# Side-chain replacements in an antibody Fv against a NifU C-terminal domain-containing protein

A surface that mixes charged side chains, hydrophobic patches and exposed backbone poses a chemical problem: a binder must cover the nonpolar parts while compensating any polar group it shields from water. Such a site, built mainly of strands and loops, was examined on the NIF system FeS cluster assembly NifU C-terminal domain-containing protein from Nitrospirota. All structures and binding changes described here were computed, and none was measured.

Target sequence: MLPHVKMIYMEKPSAEQATEEKIREIIDSLQCVLTKHDSCAEFIEFKDNTAVIFCGGPCKNCDNRCIEEAIKGRFPDLEVIIS

Starting Fv: VH: QVQLVQSGAEVKKPGASVKVSCKASGYTSSKDLVHWVRQAPGQGLEWVGWIIPKIGTTFYAQKFRGRVTMTRDTSISTAYMELSRLRSDDTAVYYCARNDVSLGYNALAYWGRGTLVTVSS VL: QAVLTQPPSVSGAPGQRVTISCTGSSSSSVMRDPVHWYQQLPGTAPKLLIYGNDERPSGVPDRFSGSKSGTSASLAITGLQAEDEADYYCQSRDGSLFEWVFGGGTQLTVL

Predicted complex (target, then binder):
């Protein structure tokens, strides 16, 4: 029996960091659709169960709704602020 | 529907700091941004930055970074802008303004009446 | 640095039509974003007049209209009245710096 076992320490993202990474993926997946409307989206911050997204270009109500629904489809309790 | 009430006029000397307040009354959204916009006498409008009152996130115009701090107290529906190391060319009326998320754009739908800050030696 | 250029002044007679232009710099993404317009009567705070290029908030008469094409936006005022004498500002956002940008303002005089 070995007197010690080496643990491999792996840096795991926090729950908040994992949520942020998924939000970034959602935003990236929307770029094709938003670009057809001459719009774009940029992830800004995730804090206190709230995602802050910039929308550039026309950013009509349908673009904003698309962003919010995509994020809330994965995270229903998350609040989305589009600036 | 939304009224923004700002603190009173201030007279400051160069090198001092000033803190202006903006209290919201009426219906507001947790998704609204509060912007600060200034206007020097006889000049145009100049954007200073915004704060998201819900979470305290701020974004400042590059010209003011290092001198401006925006904060809020959600318990009294009040946002603050503090400008430090004042100089005479900071003399201006400082407005707070708020978007209306229901309009679907980030236009500045509601404005305070402004706070005159005079910086003189 | 992003700039929205407006004429410093325009004038018109009562009942006439005037337009105020707002032009983005050639190197900026400013005019990709919606343009908003504000009216500032003497001694008062600005008031939202047009948003999203061409939308009127409640209470703004339909003689005020906005349009946008390419790098240029325009505010039109028809049936000009003495109370329209004010400063007018366009506003957009720099898409690369994410800063709100105002035009320099246009003083409208009603003759």
């Amino acid at each position: 029996m070995l007197p010690h076992v080496k643990m491999i320490y792996m840096e795991k993202p926090s729950a908040e960091q994992a949520t942020e990474e998924k939000i970034r993926e959602i935003i990236d997946s929307l770029q094709c659709v938003l670009t057809k409307h001459d719009s774009c989206a940029e992830f800004i911050e995730f804090k206190d169960n709230t995602a802050v997204i910039f929308c550039g270009g026309p950013c009509k109500n349908c673009d904003n709704r698309c962003i919010e629904e995509a994020i809330k489809g994965r995270f229903p309790d998350l609040e989305v602020i589009i600036s | 529907q939304v009224q923004l009430v700002q603190s009173g006029a201030e007279v400051k000397k160069p090198g001092a700091s000033v803190k202006v307040s903006c209290k919201a009354s009426g219906y507001t959204s947790s998704k609204d941004l509060v912007h600060w916009v200034r206007q020097a006498p006889g000049q145009g409008l100049e954007w200073v930055g915004w704060i998201i009152p819900k979470i305290g996130t701020t974004f400042y115009a590059q010209k003011f970074r290092g001198r401006v701090t925006m904060t809020r107290d959600t318990s009294i529906s009040t946002a603050y802008m503090e400008l430090s190391r004042l100089r005479s060319d900071d003399t201006a009326v400082y407005y707070c303004a708020r978007n209306d998320v229901s309009l679907g754009y980030n236009a500045l739908a509601y404005w305070g009446r402004g706070t005159l800050v005079t910086v003189s030696s | 640095q992003a700039v929205l250029t407006q004429p410093p002044s325009v004038s018109g007679a009562p009942g006439q039509r005037v337009t105020i232009s707002c032009t983005g710099s050639s190197s900026s993404s400013v005019m990709r974003d919606p343009v908003h317009w504000y009216q500032q009567l003497p001694g008062t705070a600005p008031k939202l007049l047009i948003y999203g290029n061409d939308e009127r908030p409640s209470g703004v008469p339909d003689r005020f209209s906005g349009s946008k094409s390419g790098t240029s936006a325009s505010l039109a005022i028809t049936g000009l009245q003495a109370e329209d004498e004010a400063d007018y500002y366009c506003q957009s956002r720099d898409g690369s710096l994410f800063e709100w940008v105002f035009g320099g303002g246009t003083q409208l005089t009603v003759l």

Residues were numbered sequentially along each chain, without an antibody numbering scheme. Each variant carried one replacement and was compared with the baseline, the best design up to that point.

## Tryptophan in place of heavy-chain Lys31

Tryptophan in place of Lys31 appeared to leave predicted affinity far lower. The lysine had formed a salt bridge with target Glu68, hydrogen-bonded to the Val80 backbone and rested against Glu79 and Ile81, despite the nearby positive charge of target Lys72. The variant could not be placed reliably, although a bulky, neutral ring could not have preserved the salt bridge.

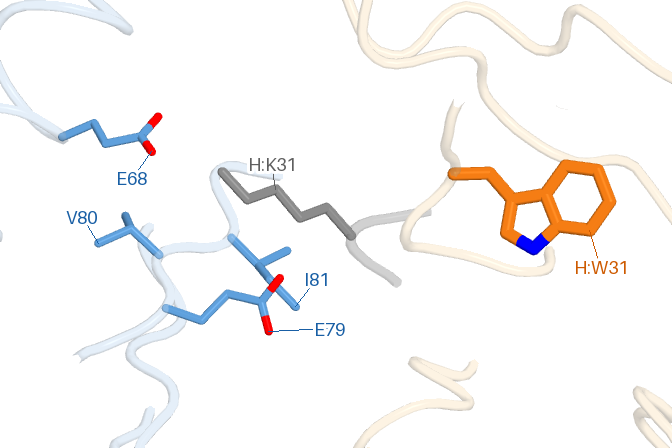
Tryptophan (orange) in place of heavy-chain Lys31 (gray), overlaid on the baseline pose, with target Glu68, Glu79, Val80 and Ile81 (blue). Here and below, any dashes link polar atoms that lie close in one sampled model; some don't hold up in repeat predictions, and the text doesn't count them.

## Glycine in place of light-chain Arg32

Glycine in place of Arg32 brought essentially no change in modelled binding. The arginine had only grazed target Asp38, Gly57 and Pro58, and glycine still brushed the last two. The long side chain therefore seemed to contribute little in this setting, and the starting design remained the baseline.

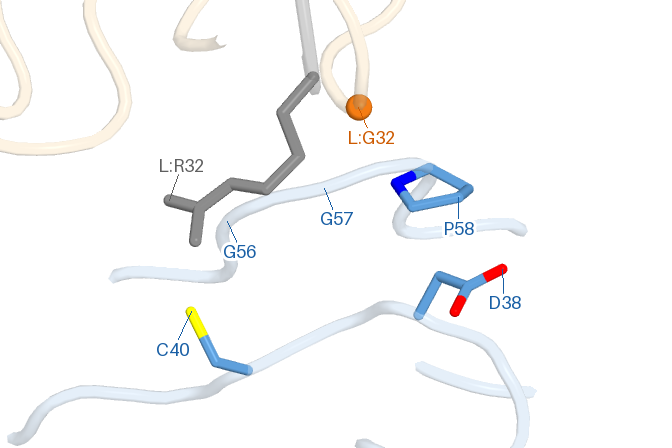
Glycine in place of light-chain Arg32, with target Asp38, Gly57 and Pro58.

## Histidine in place of light-chain Arg32

With histidine in place of Arg32, predicted binding held steady. Like glycine, histidine made only marginal contact with target Gly57 and Pro58, suggesting a tolerant position at the edge of the interface. Arginine was kept.

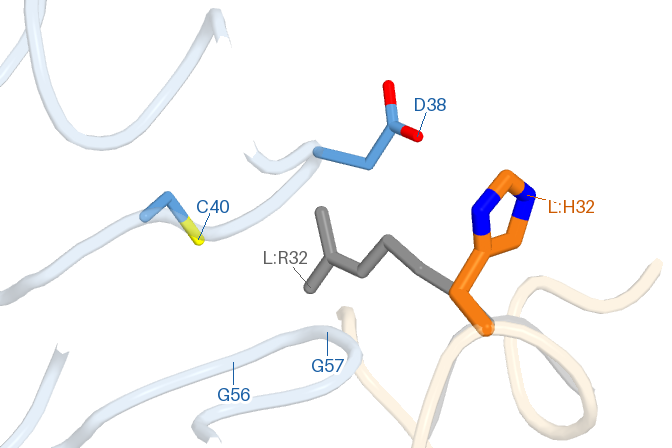
Histidine in place of light-chain Arg32, with target Asp38, Cys40, Gly56 and Gly57.

## Leucine in place of heavy-chain Lys31

With leucine in place of Lys31, computed affinity fell. Leucine still lay against target Ile81 but gave up the Glu68 salt bridge, the Val80 backbone hydrogen bond and the contact with Glu79. Together with the tryptophan result, this suggested that hydrophobic bulk could not substitute for the charged tip of lysine.

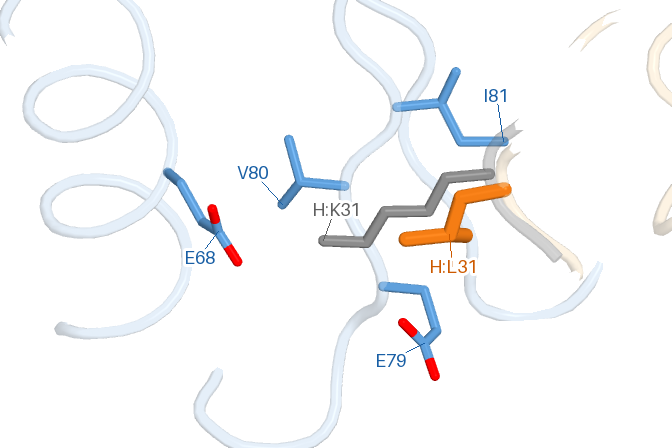
Leucine in place of heavy-chain Lys31, with target Glu68, Glu79, Val80 and Ile81.

## Asparagine in place of heavy-chain Thr57

Predicted affinity with asparagine in place of Thr57 was compromised. The threonine had hydrogen-bonded to target Glu45, and no dependable bound arrangement emerged for the variant. Since asparagine can also donate hydrogen bonds, the shape and reach of threonine may have mattered beyond its polarity.

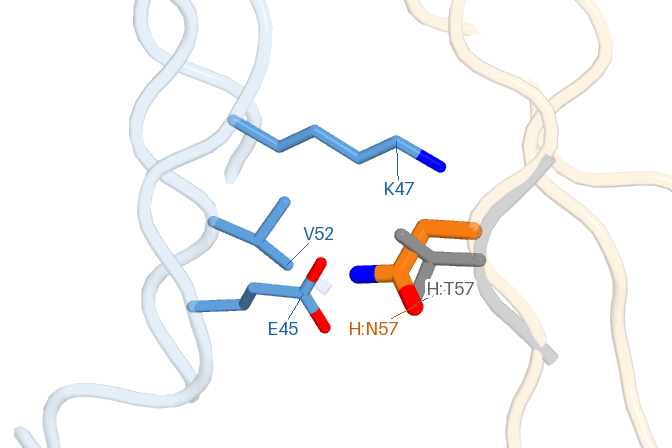
Asparagine in place of heavy-chain Thr57, with target Glu45, Lys47 and Val52.

## Valine in place of heavy-chain Ile52

For valine in place of Ile52, modelled binding improved relative to the baseline. Isoleucine had contacted target Val52 and Ile81, whereas valine, one carbon smaller, kept only the former. Heavy-chain Lys54 and Asn106 gained hydrogen bonds to target Thr50 and the Ile82 backbone, respectively, and heavy-chain Trp50 exchanged target Phe54 for Ser83. The smaller residue may have let its neighbours settle more favorably. This variant became the baseline.

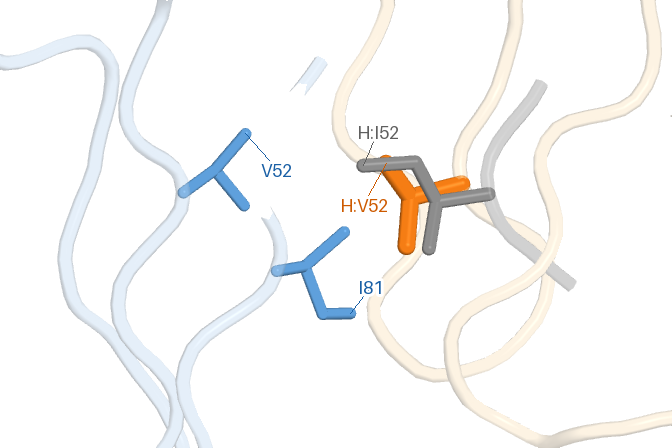
Valine in place of heavy-chain Ile52, with target Val52 and Ile81.

## Tyrosine in place of heavy-chain Gly104

Tyrosine in place of Gly104 seemed to leave predicted affinity where it was. Glycine had lightly touched target Asn61 and Asn64, and tyrosine sat more fully against Asn61. Covering this polar residue apparently offered no net benefit, and glycine stayed.

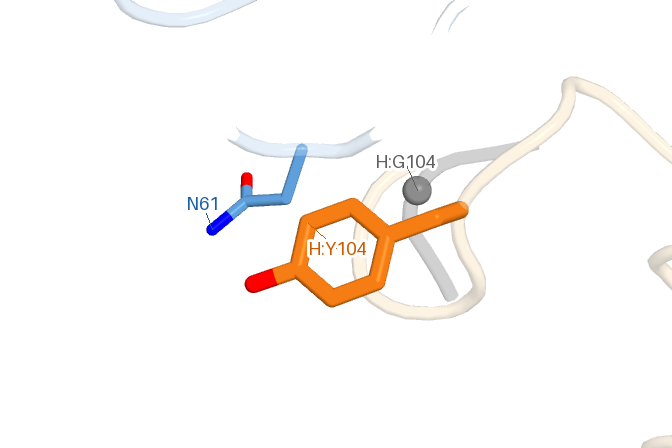
Tyrosine in place of heavy-chain Gly104, with target Asn61.

## Lysine in place of light-chain Arg93

Lysine in place of Arg93 was a regression in computed binding. Both residues leaned on target Phe54 and hydrogen-bonded to the backbone of Cys55 and Ser83, so the contacts did not explain the loss. The flat guanidinium group of arginine may have bridged those backbone groups with better geometry.

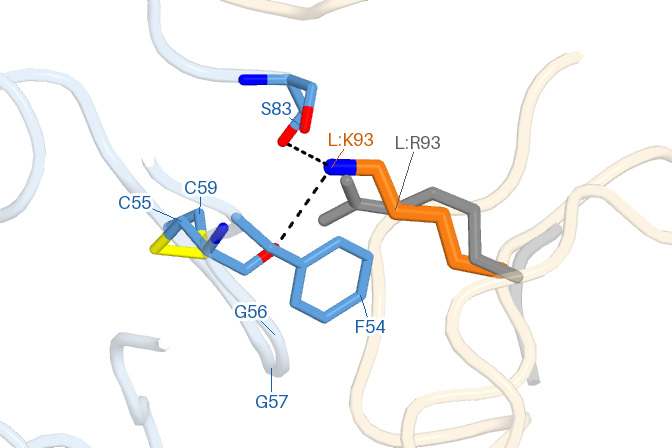
Lysine in place of light-chain Arg93, with target Phe54, Cys55 and Ser83.

## Tyrosine in place of light-chain Asp33

With tyrosine in place of Asp33, predicted binding weakened. Aspartate had sat against target Gly57 and hydrogen-bonded to its backbone, while tyrosine instead covered target Cys40, Phe54 and Gly56. The new packing apparently failed to repay the loss of a well-placed polar interaction.

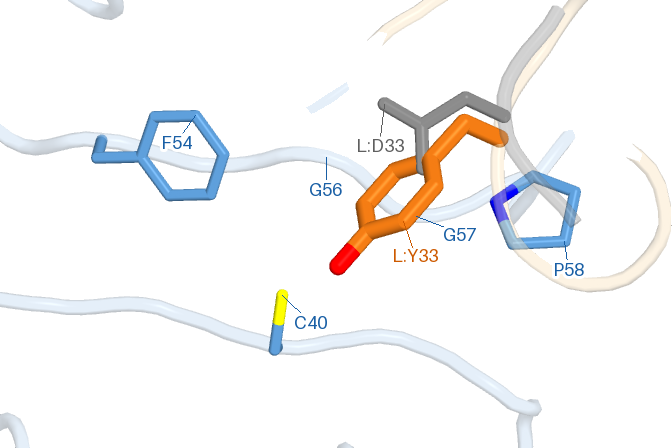
Tyrosine in place of light-chain Asp33, with target Cys40, Phe54, Gly56 and Gly57.

## Phenylalanine in place of heavy-chain Val52

With phenylalanine in place of heavy-chain Val52, modelled affinity dropped. The ring met target Glu79 and Ile81 instead of target Val52. Heavy-chain Lys54 lost its hydrogen bond to target Thr50, and heavy-chain Lys31 and Ile55 lost their packing against target Glu79 and Lys47, respectively. The larger side chain probably disturbed the fit of the surrounding loops.

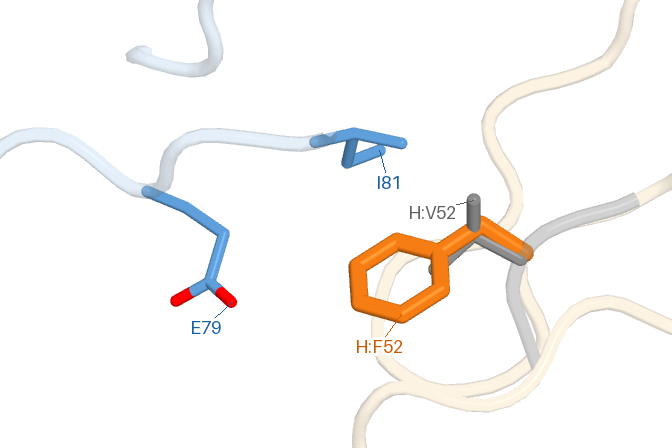
Phenylalanine in place of heavy-chain Val52, with the baseline overlaid on the new pose, beside target Glu79 and Ile81.

## Phenylalanine in place of heavy-chain Tyr105

Predicted affinity with phenylalanine in place of Tyr105 was essentially unaltered. Tyrosine had only skimmed target Pro58 and Cys59, and phenylalanine made no persistent contact. The hydroxyl appeared dispensable, but the replacement was not carried forward.

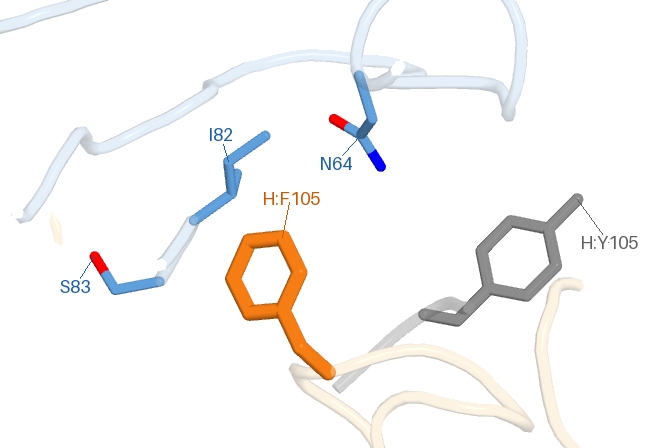
Phenylalanine in place of heavy-chain Tyr105, with the baseline overlaid on the new pose, beside target Asn64, Ile82 and Ser83.

## Tyrosine in place of heavy-chain Asn106

For tyrosine in place of Asn106, computed binding deteriorated. In the baseline, asparagine had hydrogen-bonded to the backbone of target Ile82. Tyrosine lay against target Ile82 and Ser83 and bonded to Asn64 instead. A short amide seemed better suited to the backbone at the end of this strand.

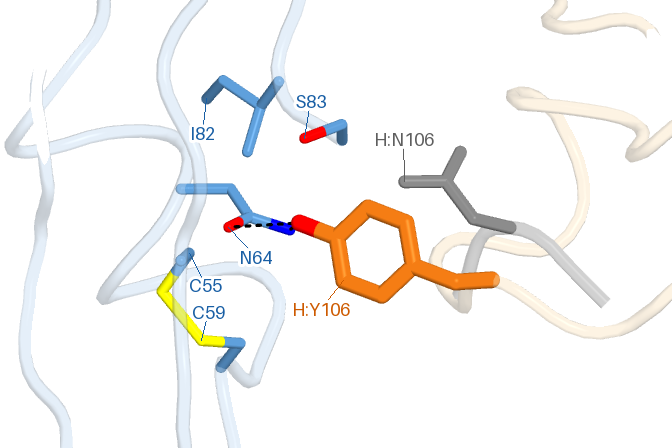
Tyrosine in place of heavy-chain Asn106, with target Asn64, Ile82 and Ser83.

## Methionine in place of heavy-chain Val52

Methionine in place of heavy-chain Val52 appeared to leave predicted affinity far lower. Valine had rested on target Val52, whereas the variant's position on the target was too uncertain to assign contacts. Methionine fared worse than the larger phenylalanine, so size alone was an insufficient explanation; the compact, branched shape of valine may also have counted.

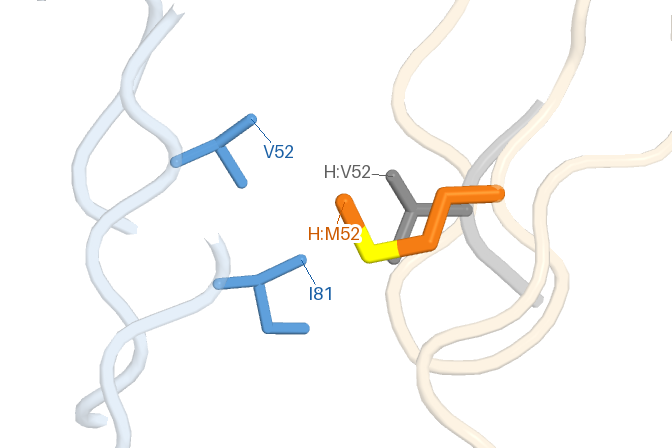
Methionine in place of heavy-chain Val52, with target Val52 and Ile81.

## Proline in place of heavy-chain Leu33

Proline in place of Leu33 was a large regression in modelled binding. Leucine had packed against target Ser83, which proline scarcely reached. Heavy-chain Ser30 lost its hydrogen bond to target Glu79, and heavy-chain Lys31 switched its salt bridge from target Glu68 to Glu79, leaving the vicinity of Lys72. Proline restricts the backbone and may have reshaped this whole loop.

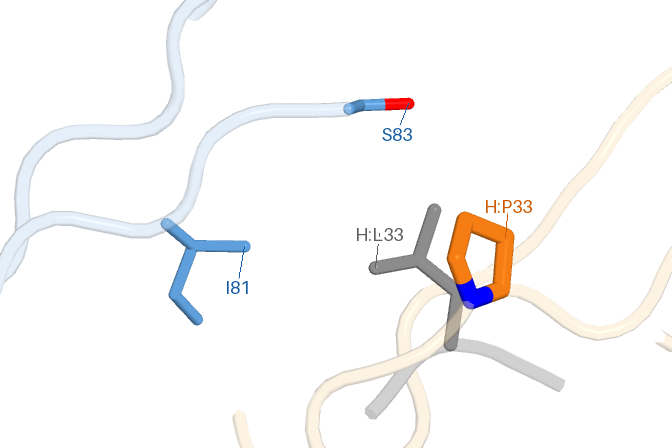
Proline in place of heavy-chain Leu33, with target Ile81 and Ser83.

## Isoleucine in place of heavy-chain Tyr105

With isoleucine in place of Tyr105, predicted binding held steady. The faint contacts with target Pro58 and Cys59 gave way to no lasting ones, and shifts elsewhere had no evident net effect. An aromatic ring thus seemed unnecessary here, although the baseline kept its tyrosine.

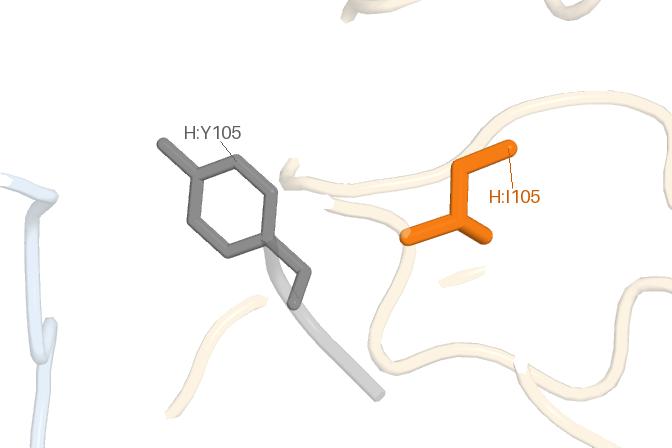
Isoleucine in place of heavy-chain Tyr105, with the baseline overlaid on the new pose.

## Methionine in place of light-chain Phe98

With methionine in place of Phe98, computed affinity rose. Methionine preserved the contacts with target Glu42 and Phe54 and also reached Ile44. Its flexible, nonpolar chain probably followed the surface of these strands more closely than a rigid ring could. The replacement joined heavy-chain Val52 in the baseline.

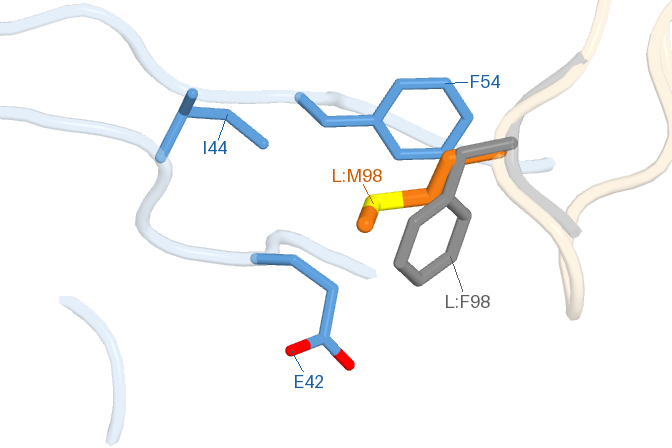
Methionine in place of light-chain Phe98, with target Glu42, Ile44 and Phe54.

## Tyrosine in place of light-chain Gly95

Predicted affinity with tyrosine in place of Gly95 was effectively unaltered. Glycine had merely brushed target Phe54, whereas tyrosine spread over Ser39, Cys40, Gly56 and Gly57 and hydrogen-bonded to the backbone of both glycines. The contacts did not explain the lack of gain, though the cost of stripping water from polar groups may have offset them. The baseline was retained.

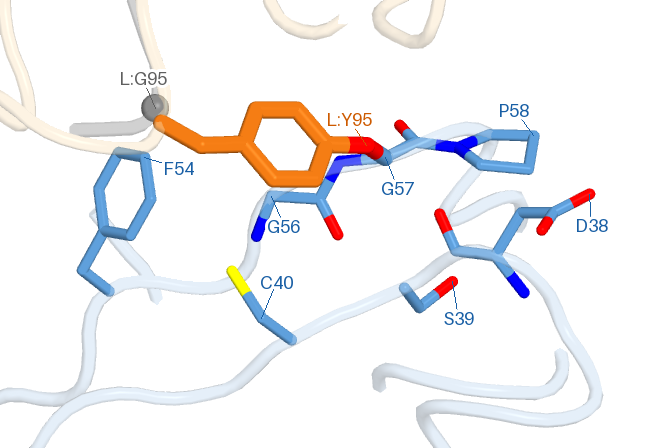
Tyrosine in place of light-chain Gly95, with target Ser39, Cys40, Phe54, Gly56 and Gly57.

## Leucine in place of light-chain Gly95

For leucine in place of Gly95, modelled binding improved on the baseline. Leucine settled against target Cys40, Gly56 and Phe54, engaging a ring that glycine had only grazed and tyrosine had not covered. Light-chain Trp100 also met target Phe54, and light-chain Arg32 gained a salt bridge with target Asp38, although some contacts with target Gly57, Pro58 and Ile82 were lost. Better burial of Phe54 was a plausible cause, and the replacement was kept.

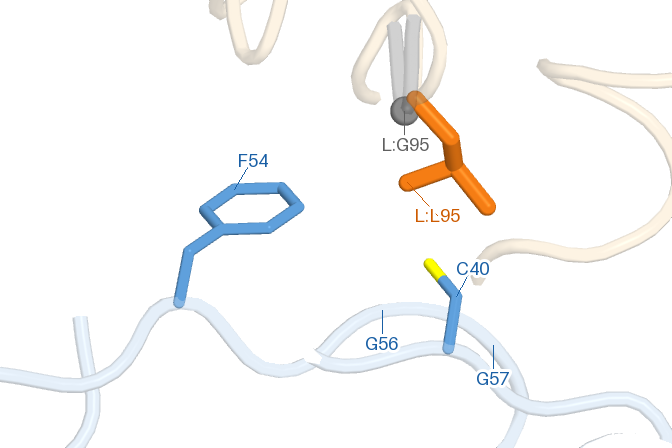
Leucine in place of light-chain Gly95, with target Cys40, Phe54, Gly56 and Gly57.

## The resulting design and the preferences of the site

The best design combined valine in place of heavy-chain Ile52, methionine in place of light-chain Phe98 and leucine in place of light-chain Gly95. Its predicted binding was far better than that of the starting Fv, and its interface was modelled with confidence.

Final Fv: VH: QVQLVQSGAEVKKPGASVKVSCKASGYTSSKDLVHWVRQAPGQGLEWVGWIVPKIGTTFYAQKFRGRVTMTRDTSISTAYMELSRLRSDDTAVYYCARNDVSLGYNALAYWGRGTLVTVSS VL: QAVLTQPPSVSGAPGQRVTISCTGSSSSSVMRDPVHWYQQLPGTAPKLLIYGNDERPSGVPDRFSGSKSGTSASLAITGLQAEDEADYYCQSRDLSLMEWVFGGGTQLTVL

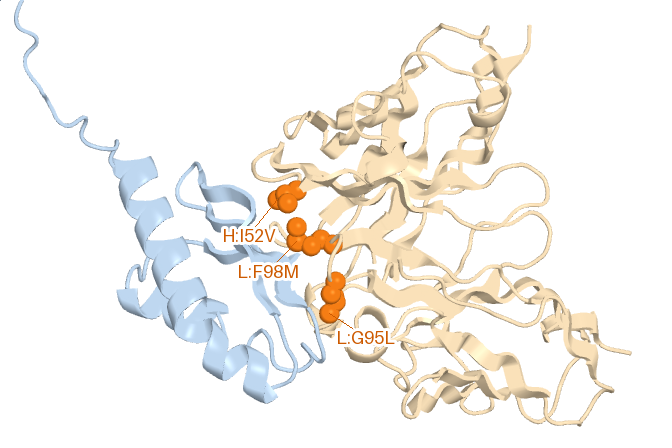
The whole final complex, with the target pale blue, the binder pale orange and side chains that differ from the start as orange spheres.

On the heavy chain, the predictions favored polar anchors around a small hydrophobic contact. Lysine at position 31 paired with target Glu68, threonine at 57 bonded to target Glu45, and asparagine at 106 met the backbone of the terminal strand. Ser30 and Lys54, which were not varied, engaged target Glu79. Compact valine was best at position 52, and leucine was strongly preferred to proline at 33.

On the light chain, the predictions favored nonaromatic hydrophobic side chains around target Phe54, namely leucine at 95 and methionine at 98, with arginine at 93 and aspartate at 33 bonding to the target backbone. Light-chain position 32 and heavy-chain positions 104 and 105 tolerated the replacements tried. The predictions argued against enlarging heavy-chain position 52, introducing proline at heavy-chain position 33, and trading a well-placed salt bridge or backbone hydrogen bond for hydrophobic bulk.